# Fitting a minibinder to an antibiotic biosynthesis monooxygenase

The surface covered by the binder consisted of short helical stretches and their adjoining loops, with a largely nonpolar middle, exposed backbone groups, and charged side chains around the rim. It belongs to an antibiotic biosynthesis monooxygenase from Acidobacteriaceae. All structures and binding outcomes here were predicted from models of the interface, not measured.

Target sequence: MPDNKVILLVEATVKPEHRHLIVAVANESLPLTAAEPGVEVFYQTVRQEDPNRLVFFEVFRSEAAHDFHMQQEYTRKVFKALEGRLDAPPAVTRLTEL

Starting binder, 73 residues: GIENLSEEQKNALAVLVQKALADAGMDDITFEEAYTFLERLIKLKESGMFEKFVDSIADETLRENLKEIIYGQ

Here is the predicted structure of the unmutated complex.
Amino acid sequence: MPDNKVILLVEATVKPEHRHLIVAVANESLPLTAAEPGVEVFYQTVRQEDPNRLVFFEVFRSEAAHDFHMQQEYTRKVFKALEGRLDAPPAVTRLTEL
Amino acid sequence: GIENLSEEQKNALAVLVQKALADAGMDDITFEEAYTFLERLIKLKESGMFEKFVDSIADETLRENLKEIIYGQ
């Protein structure tokens, strides 16, 4: 039986000259995201070996909770900050809990 | 203002917030969870996100009822 959680691994390789701006926008949005009903985990990280390689681990209680998050202006601001500032298209991988 | 709400006002708001979340598709949010969400939004009011949440509610009656509790004192 699939559970209704949405578990995401989000990876982005940011251009070094834009890292500061992107991280600042992501940090500004984090308390707002953490306040959302239905956000169970929202972990903003970078790879230890490469500070330009962002890795977010996100868990939403349902698809509706994920949709709510995606509609927020502070979420859209993060995605707008990424436009033109990545070295490759971002990767969003849906995961299933074992 | 939102910073001076009584417990009765917060309870009334939480019921309305729960309804707004259900209308947005999150129909499994309990009263306690809606109350917690409301308190988090109050804490973050300087961000403007509480006002944006209220303005995003499609149901005009629900939106106006929320505004009356918050601003109609």

## Helix 2 and its neighbors

The first mutant put histidine in place of Phe37 and tyrosine in place of Leu44, both in the binder's helix 2. Phe37 had lain across the target's Ala35, Glu36 and Pro37, and Leu44 against its Pro31 and Leu32. Predicted affinity was much lower than for the starting design, which remained the current lead. The mutant could not be placed reliably on the target, and this pairing alone could not separate the two effects.

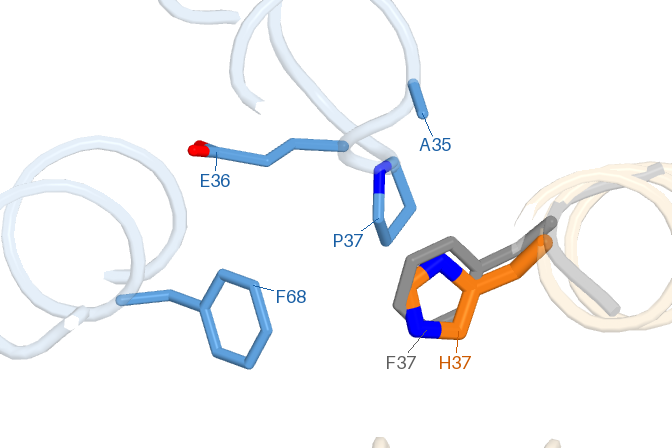
Histidine (orange) in place of binder Phe37 (gray), overlaid on the earlier pose, with target Ala35, Glu36, Pro37 and Phe68 in blue. In every panel, a dashed line is a polar contact in that particular model; the text goes by what most predictions agree on, which may be fewer bonds.

Histidine in place of Phe37 was then tried alone, changing only the ring that covered target Ala35 through Pro37. Again predicted affinity was far lower. No dependable binding geometry emerged, so this mutation was enough to upset the interface. Histidine is aromatic but smaller and more polar, and probably made a poor cover for alanine and proline.

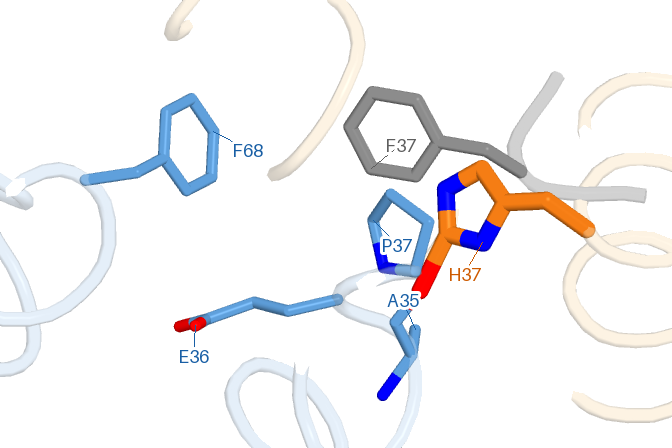
Histidine in place of binder Phe37, beside target Ala35, Glu36, Pro37 and Phe68.

Next came glutamate in place of Gly25 and leucine in place of Arg40. The loop glycine had grazed target Ala64, while the arginine, on helix 2, had hydrogen-bonded to the backbone of target Ala34 and leaned on Ala35. The pair gave lower predicted affinity and an uncertain placement. A leucine side chain cannot donate that hydrogen bond, though losing a flexible glycine may also have strained the loop.

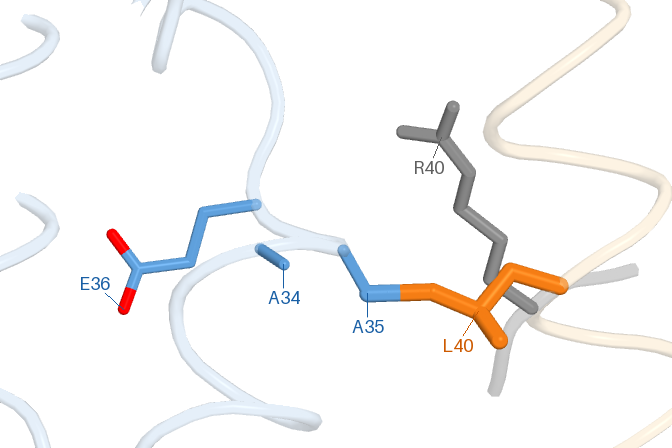
Leucine in place of binder Arg40, near target Ala34, Ala35 and Glu36.

Valine in place of Leu44 shortened the side chain that met target Pro31 and Leu32. Predicted affinity was essentially unchanged, and the mutation was not kept. Valine reached only Leu32. Elsewhere, binder Phe37 gained contact with target Phe68, binder Ile29 left target Arg61, and binder Glu46 came near the like-charged target Glu28. The position seemed to tolerate a smaller nonpolar residue.

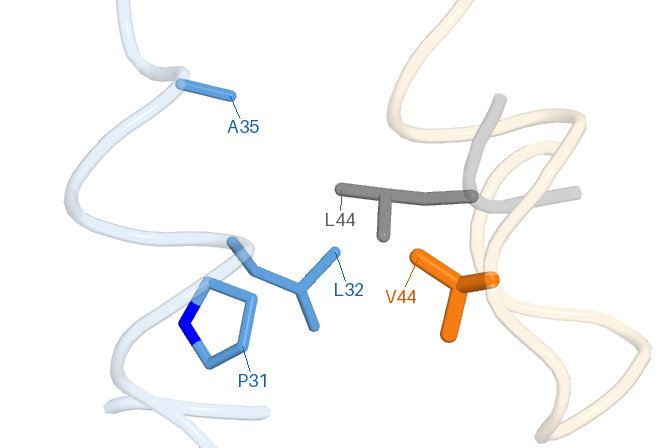
Valine in place of binder Leu44, with target Pro31, Leu32 and Ala35.

## The methionines on either flank

Another mutant combined asparagine in place of Ile29 with phenylalanine in place of Met49. The loop isoleucine had touched target Pro37 and Arg61, and the helix 3 methionine target Leu32 and Tyr74. Predicted affinity came out lower. With no trustworthy model of the complex, lost nonpolar contact in the loop and crowding by a rigid ring were both plausible causes.

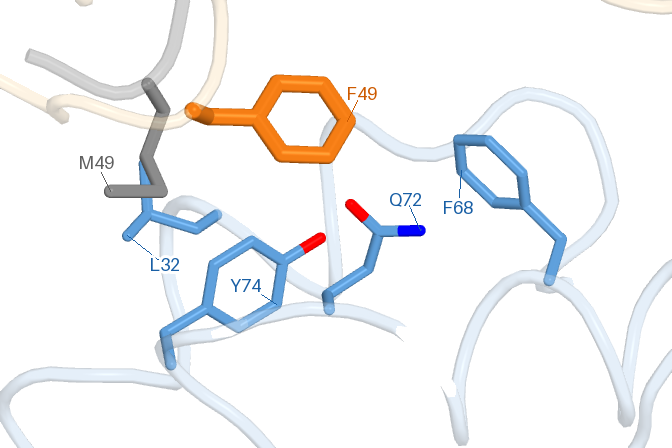
Phenylalanine in place of binder Met49, near target Leu32, Phe68, Gln72 and Tyr74.

Isoleucine in place of Met26 altered a loop residue that rested on target Ala64, Ala65 and Phe68. This lowered predicted affinity, leaving the starting design as the current lead. The new contacts could not be read with confidence. Both residues are hydrophobic, so methionine's reach and flexibility may have been what mattered.

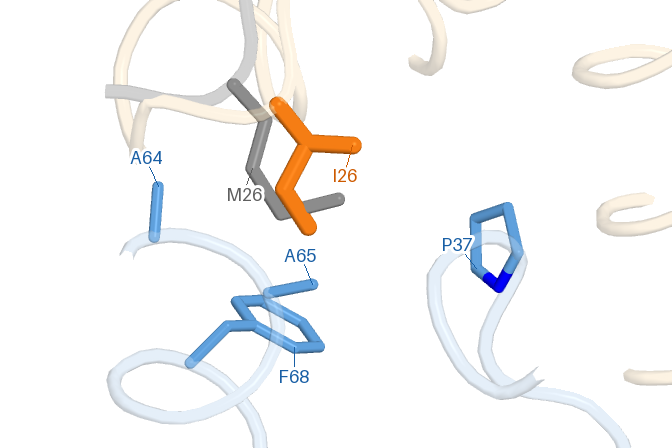
Isoleucine in place of binder Met26, with target Pro37, Ala64, Ala65 and Phe68.

## Helix 3 and the surface around target Leu32 and Glu73

The following mutant carried lysine in place of Arg40 and glutamate in place of Lys52. Arg40 had engaged target Ala34 and Ala35, and Lys52, on helix 3, had formed a salt bridge with target Glu73. Predicted affinity was much higher, and this became the current lead.

Lys40 kept the arginine's contacts, whereas Glu52 lay against target Leu32, and the whole binder shifted. Binder Asp28 gained a backbone hydrogen bond to target Arg61, binder Glu33 settled against that same arginine, and binder Leu44 moved from target Leu32 to Ala35. Binder Leu21 and Met49 lost touch with target Phe68 and Tyr74, respectively. Releasing the salt bridge may have allowed a better overall fit, although the two mutations arrived together.

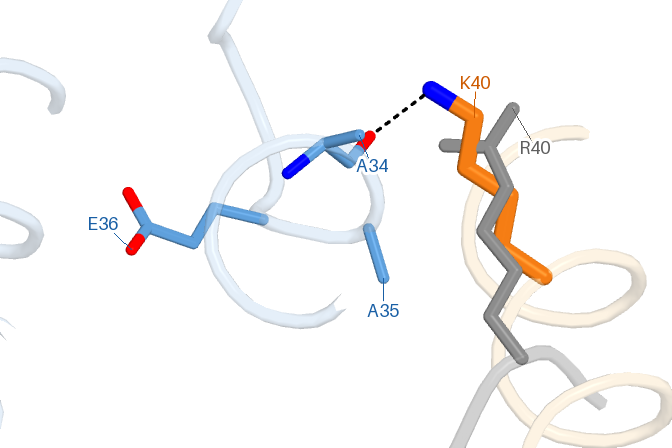
Lysine in place of binder Arg40, beside target Ala34, Ala35 and Glu36.

Arginine in place of Glu52 then reversed the charge of the residue touching target Leu32. Relative to the current lead, predicted affinity was far lower. The salt bridge to target Glu73 returned and the binder shifted again, regaining the earlier contacts of its Leu44 and Met49 but losing the new ones at target Arg61, along with that between binder Met26 and target Pro37. This suggested that a locally attractive charge pair could hold the binder in a poorer position.

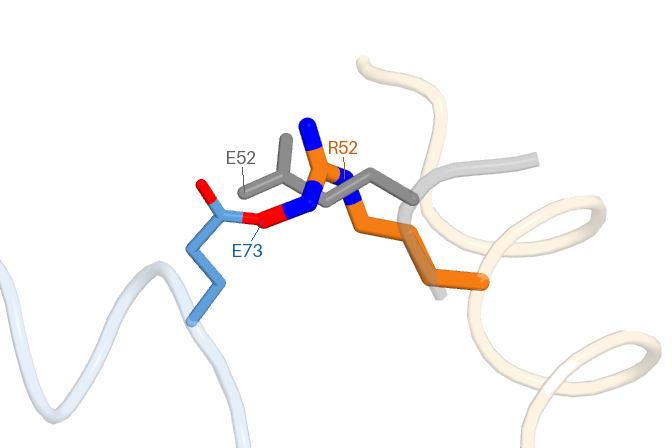
Arginine in place of binder Glu52, near target Glu73, with the previous binder overlaid on the new pose.

Lysine in place of Phe53 changed a helix 3 residue that, in the current lead, sat among target Leu32, Ala35, Glu36, Phe68 and Tyr74. The result was much lower predicted affinity, with no well-defined complex. Removing the ring and burying a charge in that mostly nonpolar hollow were probably both costly.

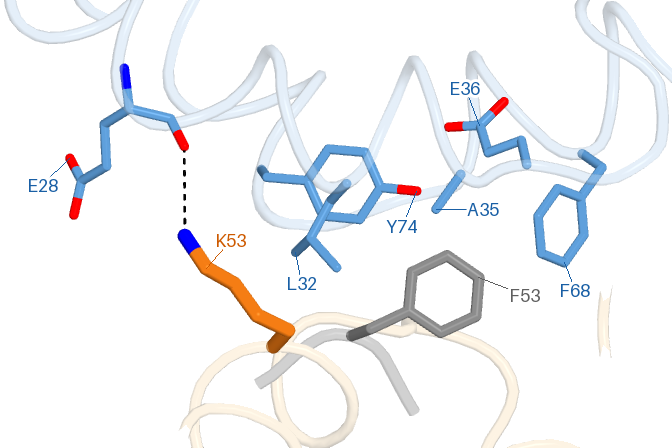
Lysine in place of binder Phe53, with target Leu32, Ala35, Glu36, Phe68 and Tyr74.

Tyrosine in place of Met26 was paired with alanine in place of Ser56. Met26 now touched target Pro37 and Phe68, while Ser56, on helix 3, hydrogen-bonded to target Gln72 and contacted Glu73 and Tyr74. Predicted affinity fell a long way. The tyrosine additionally reached target Ala64 and Ala65. The alanine kept target Tyr74 and made a backbone-to-backbone hydrogen bond with Glu73, but the bond to Gln72 was gone, and binder Phe53 lost target Tyr74. Either the bulky ring or the missing serine hydroxyl could have been responsible.

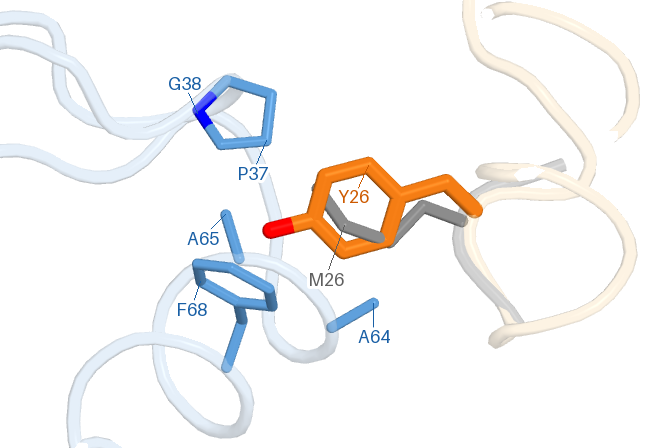
Tyrosine in place of binder Met26, near target Pro37, Ala64, Ala65 and Phe68.

With proline in place of Glu52, the side chain resting on target Leu32 changed again. Predicted affinity was lower. Proline made no lasting contact with the target, and binder Met49 lost target Pro31. Avoiding a positive charge was apparently not enough, perhaps because the Leu32 contact helped or because proline distorted the helix.

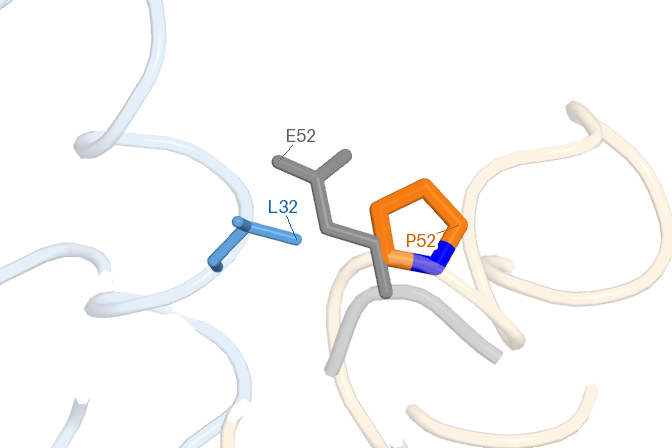
Proline in place of binder Glu52, with target Leu32.

## The central aromatic residues

Isoleucine in place of Phe37 came with phenylalanine in place of Lys40. Between them, the old residues had covered target Ala35 through Pro37 and hydrogen-bonded to the backbone of Ala34. This mutant had far lower predicted affinity, and its position on the target was unresolved. It gave up both a flat ring at position 37 and a hydrogen-bond donor at 40, and either loss might have sufficed.

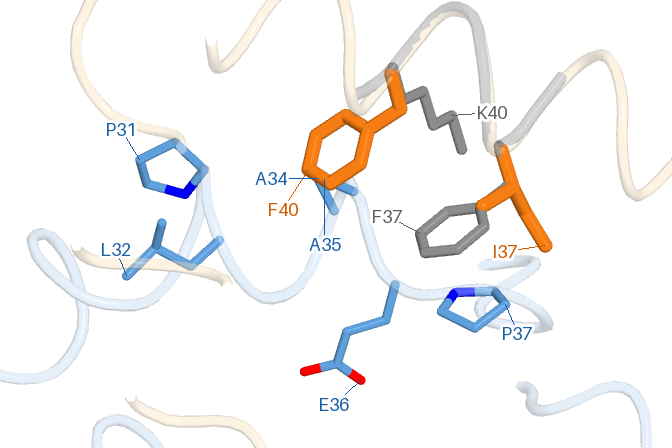
Phenylalanine in place of binder Lys40 and isoleucine in place of Phe37, overlaid on the earlier pose near target Pro31, Leu32 and Ala34 through Pro37.

The next pair was phenylalanine in place of Glu33 and tyrosine in place of Phe53. Glu33, on helix 2, had made a salt bridge with target Arg61, and Phe53 had filled the hollow beside target Leu32 and Phe68. Predicted affinity dropped steeply, and the current lead stood. No convincing arrangement was found, so the cause could have been the lost charge pair, a hydroxyl forced into the hollow, or both.

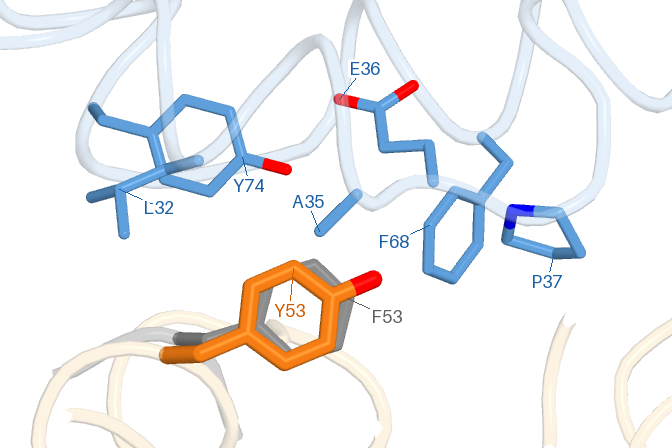
Tyrosine in place of binder Phe53, among target Leu32, Ala35, Glu36, Pro37, Phe68 and Tyr74.

## The loop near target Arg61, and helix 2

Glutamine in place of Met26 offered a polar side chain of similar length where methionine had met target Pro37 and Phe68. Lower predicted affinity followed. Glutamine only brushed those residues and target Ala64 and Ala65, presumably because an amide is poorly matched to such a nonpolar patch.

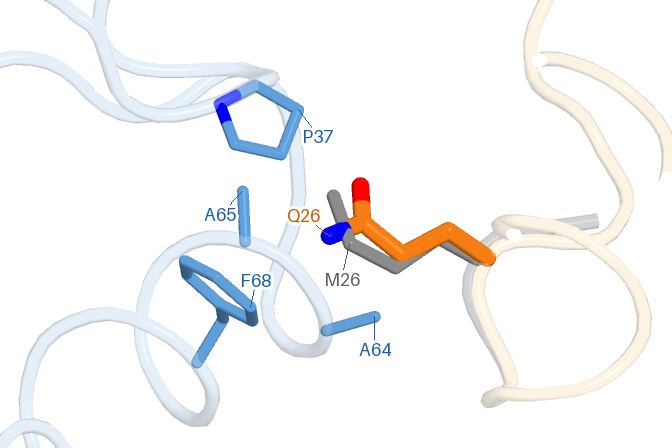
Glutamine in place of binder Met26, with target Pro37, Ala64, Ala65 and Phe68.

Asparagine in place of Asp28 was combined with arginine in place of Lys40. The loop aspartate had held target Arg61 through a salt bridge and a backbone hydrogen bond, and the lysine had bonded to the backbone of target Ala34 while touching Ala35. Predicted affinity was higher, and both mutations passed into the current lead. Asn28 kept the backbone bond without the salt bridge. Arg40 retained the lysine's contacts and added bonds to the backbone of target Glu36 and Val39. Its broad guanidinium group offered a likely explanation, but neither mutation was tested alone.

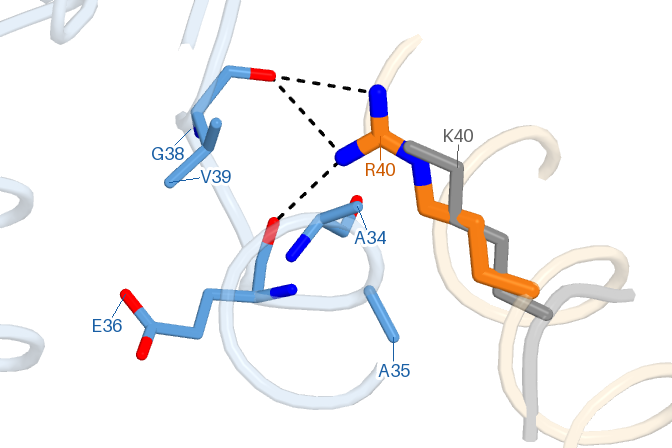
Arginine in place of binder Lys40, beside target Ala34, Ala35, Glu36, Gly38 and Val39.

Threonine in place of Ser47 added a methyl group at a helix 2 position with no persistent target contact. Predicted affinity rose, and the mutation was kept. Threonine made no steady contact either, so the contacts did not explain the gain.

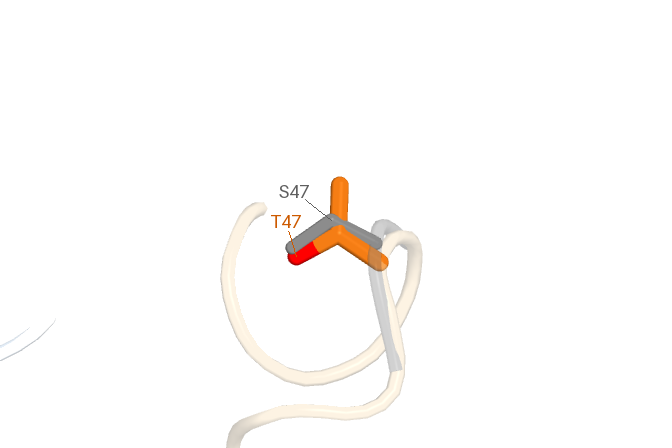
Threonine in place of binder Ser47, with no target residue near enough to show.

## The interface as a whole

That mutant was the best design overall, with a confidently modeled interface and much higher predicted affinity than the start. It carried asparagine in place of Asp28, threonine in place of Ser47 and glutamate in place of Lys52, while position 40 had returned to arginine.

Final sequence: GIENLSEEQKNALAVLVQKALADAGMDNITFEEAYTFLERLIKLKETGMFEEFVDSIADETLRENLKEIIYGQ

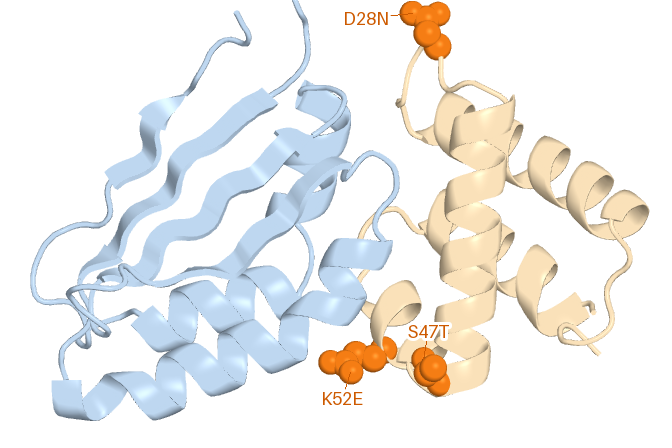
The final complex, with the target pale blue, the binder pale orange and side chains that differ from the start as orange spheres.

The predictions favored a nonpolar center, with binder Phe37 over target Ala35 through Pro37 and binder Phe53 among target Leu32, Phe68 and Tyr74. Every mutant that replaced either ring had far lower predicted affinity, though only histidine at 37 and lysine at 53 were tried alone. Binder position 26 did better with flexible, nonpolar methionine than with isoleucine or glutamine, whereas position 44 accepted leucine or valine.

Around that center, the favored design used Arg40 to bond to the target's backbone, Asn28 and Glu33 to engage target Arg61, and Ser56 to reach target Gln72, although the evidence for these came from paired mutations. Threonine was preferred to serine at binder position 47 for reasons unknown. At binder position 52, the predictions favored glutamate lying against target Leu32, and argued against proline or a positive side chain paired with target Glu73.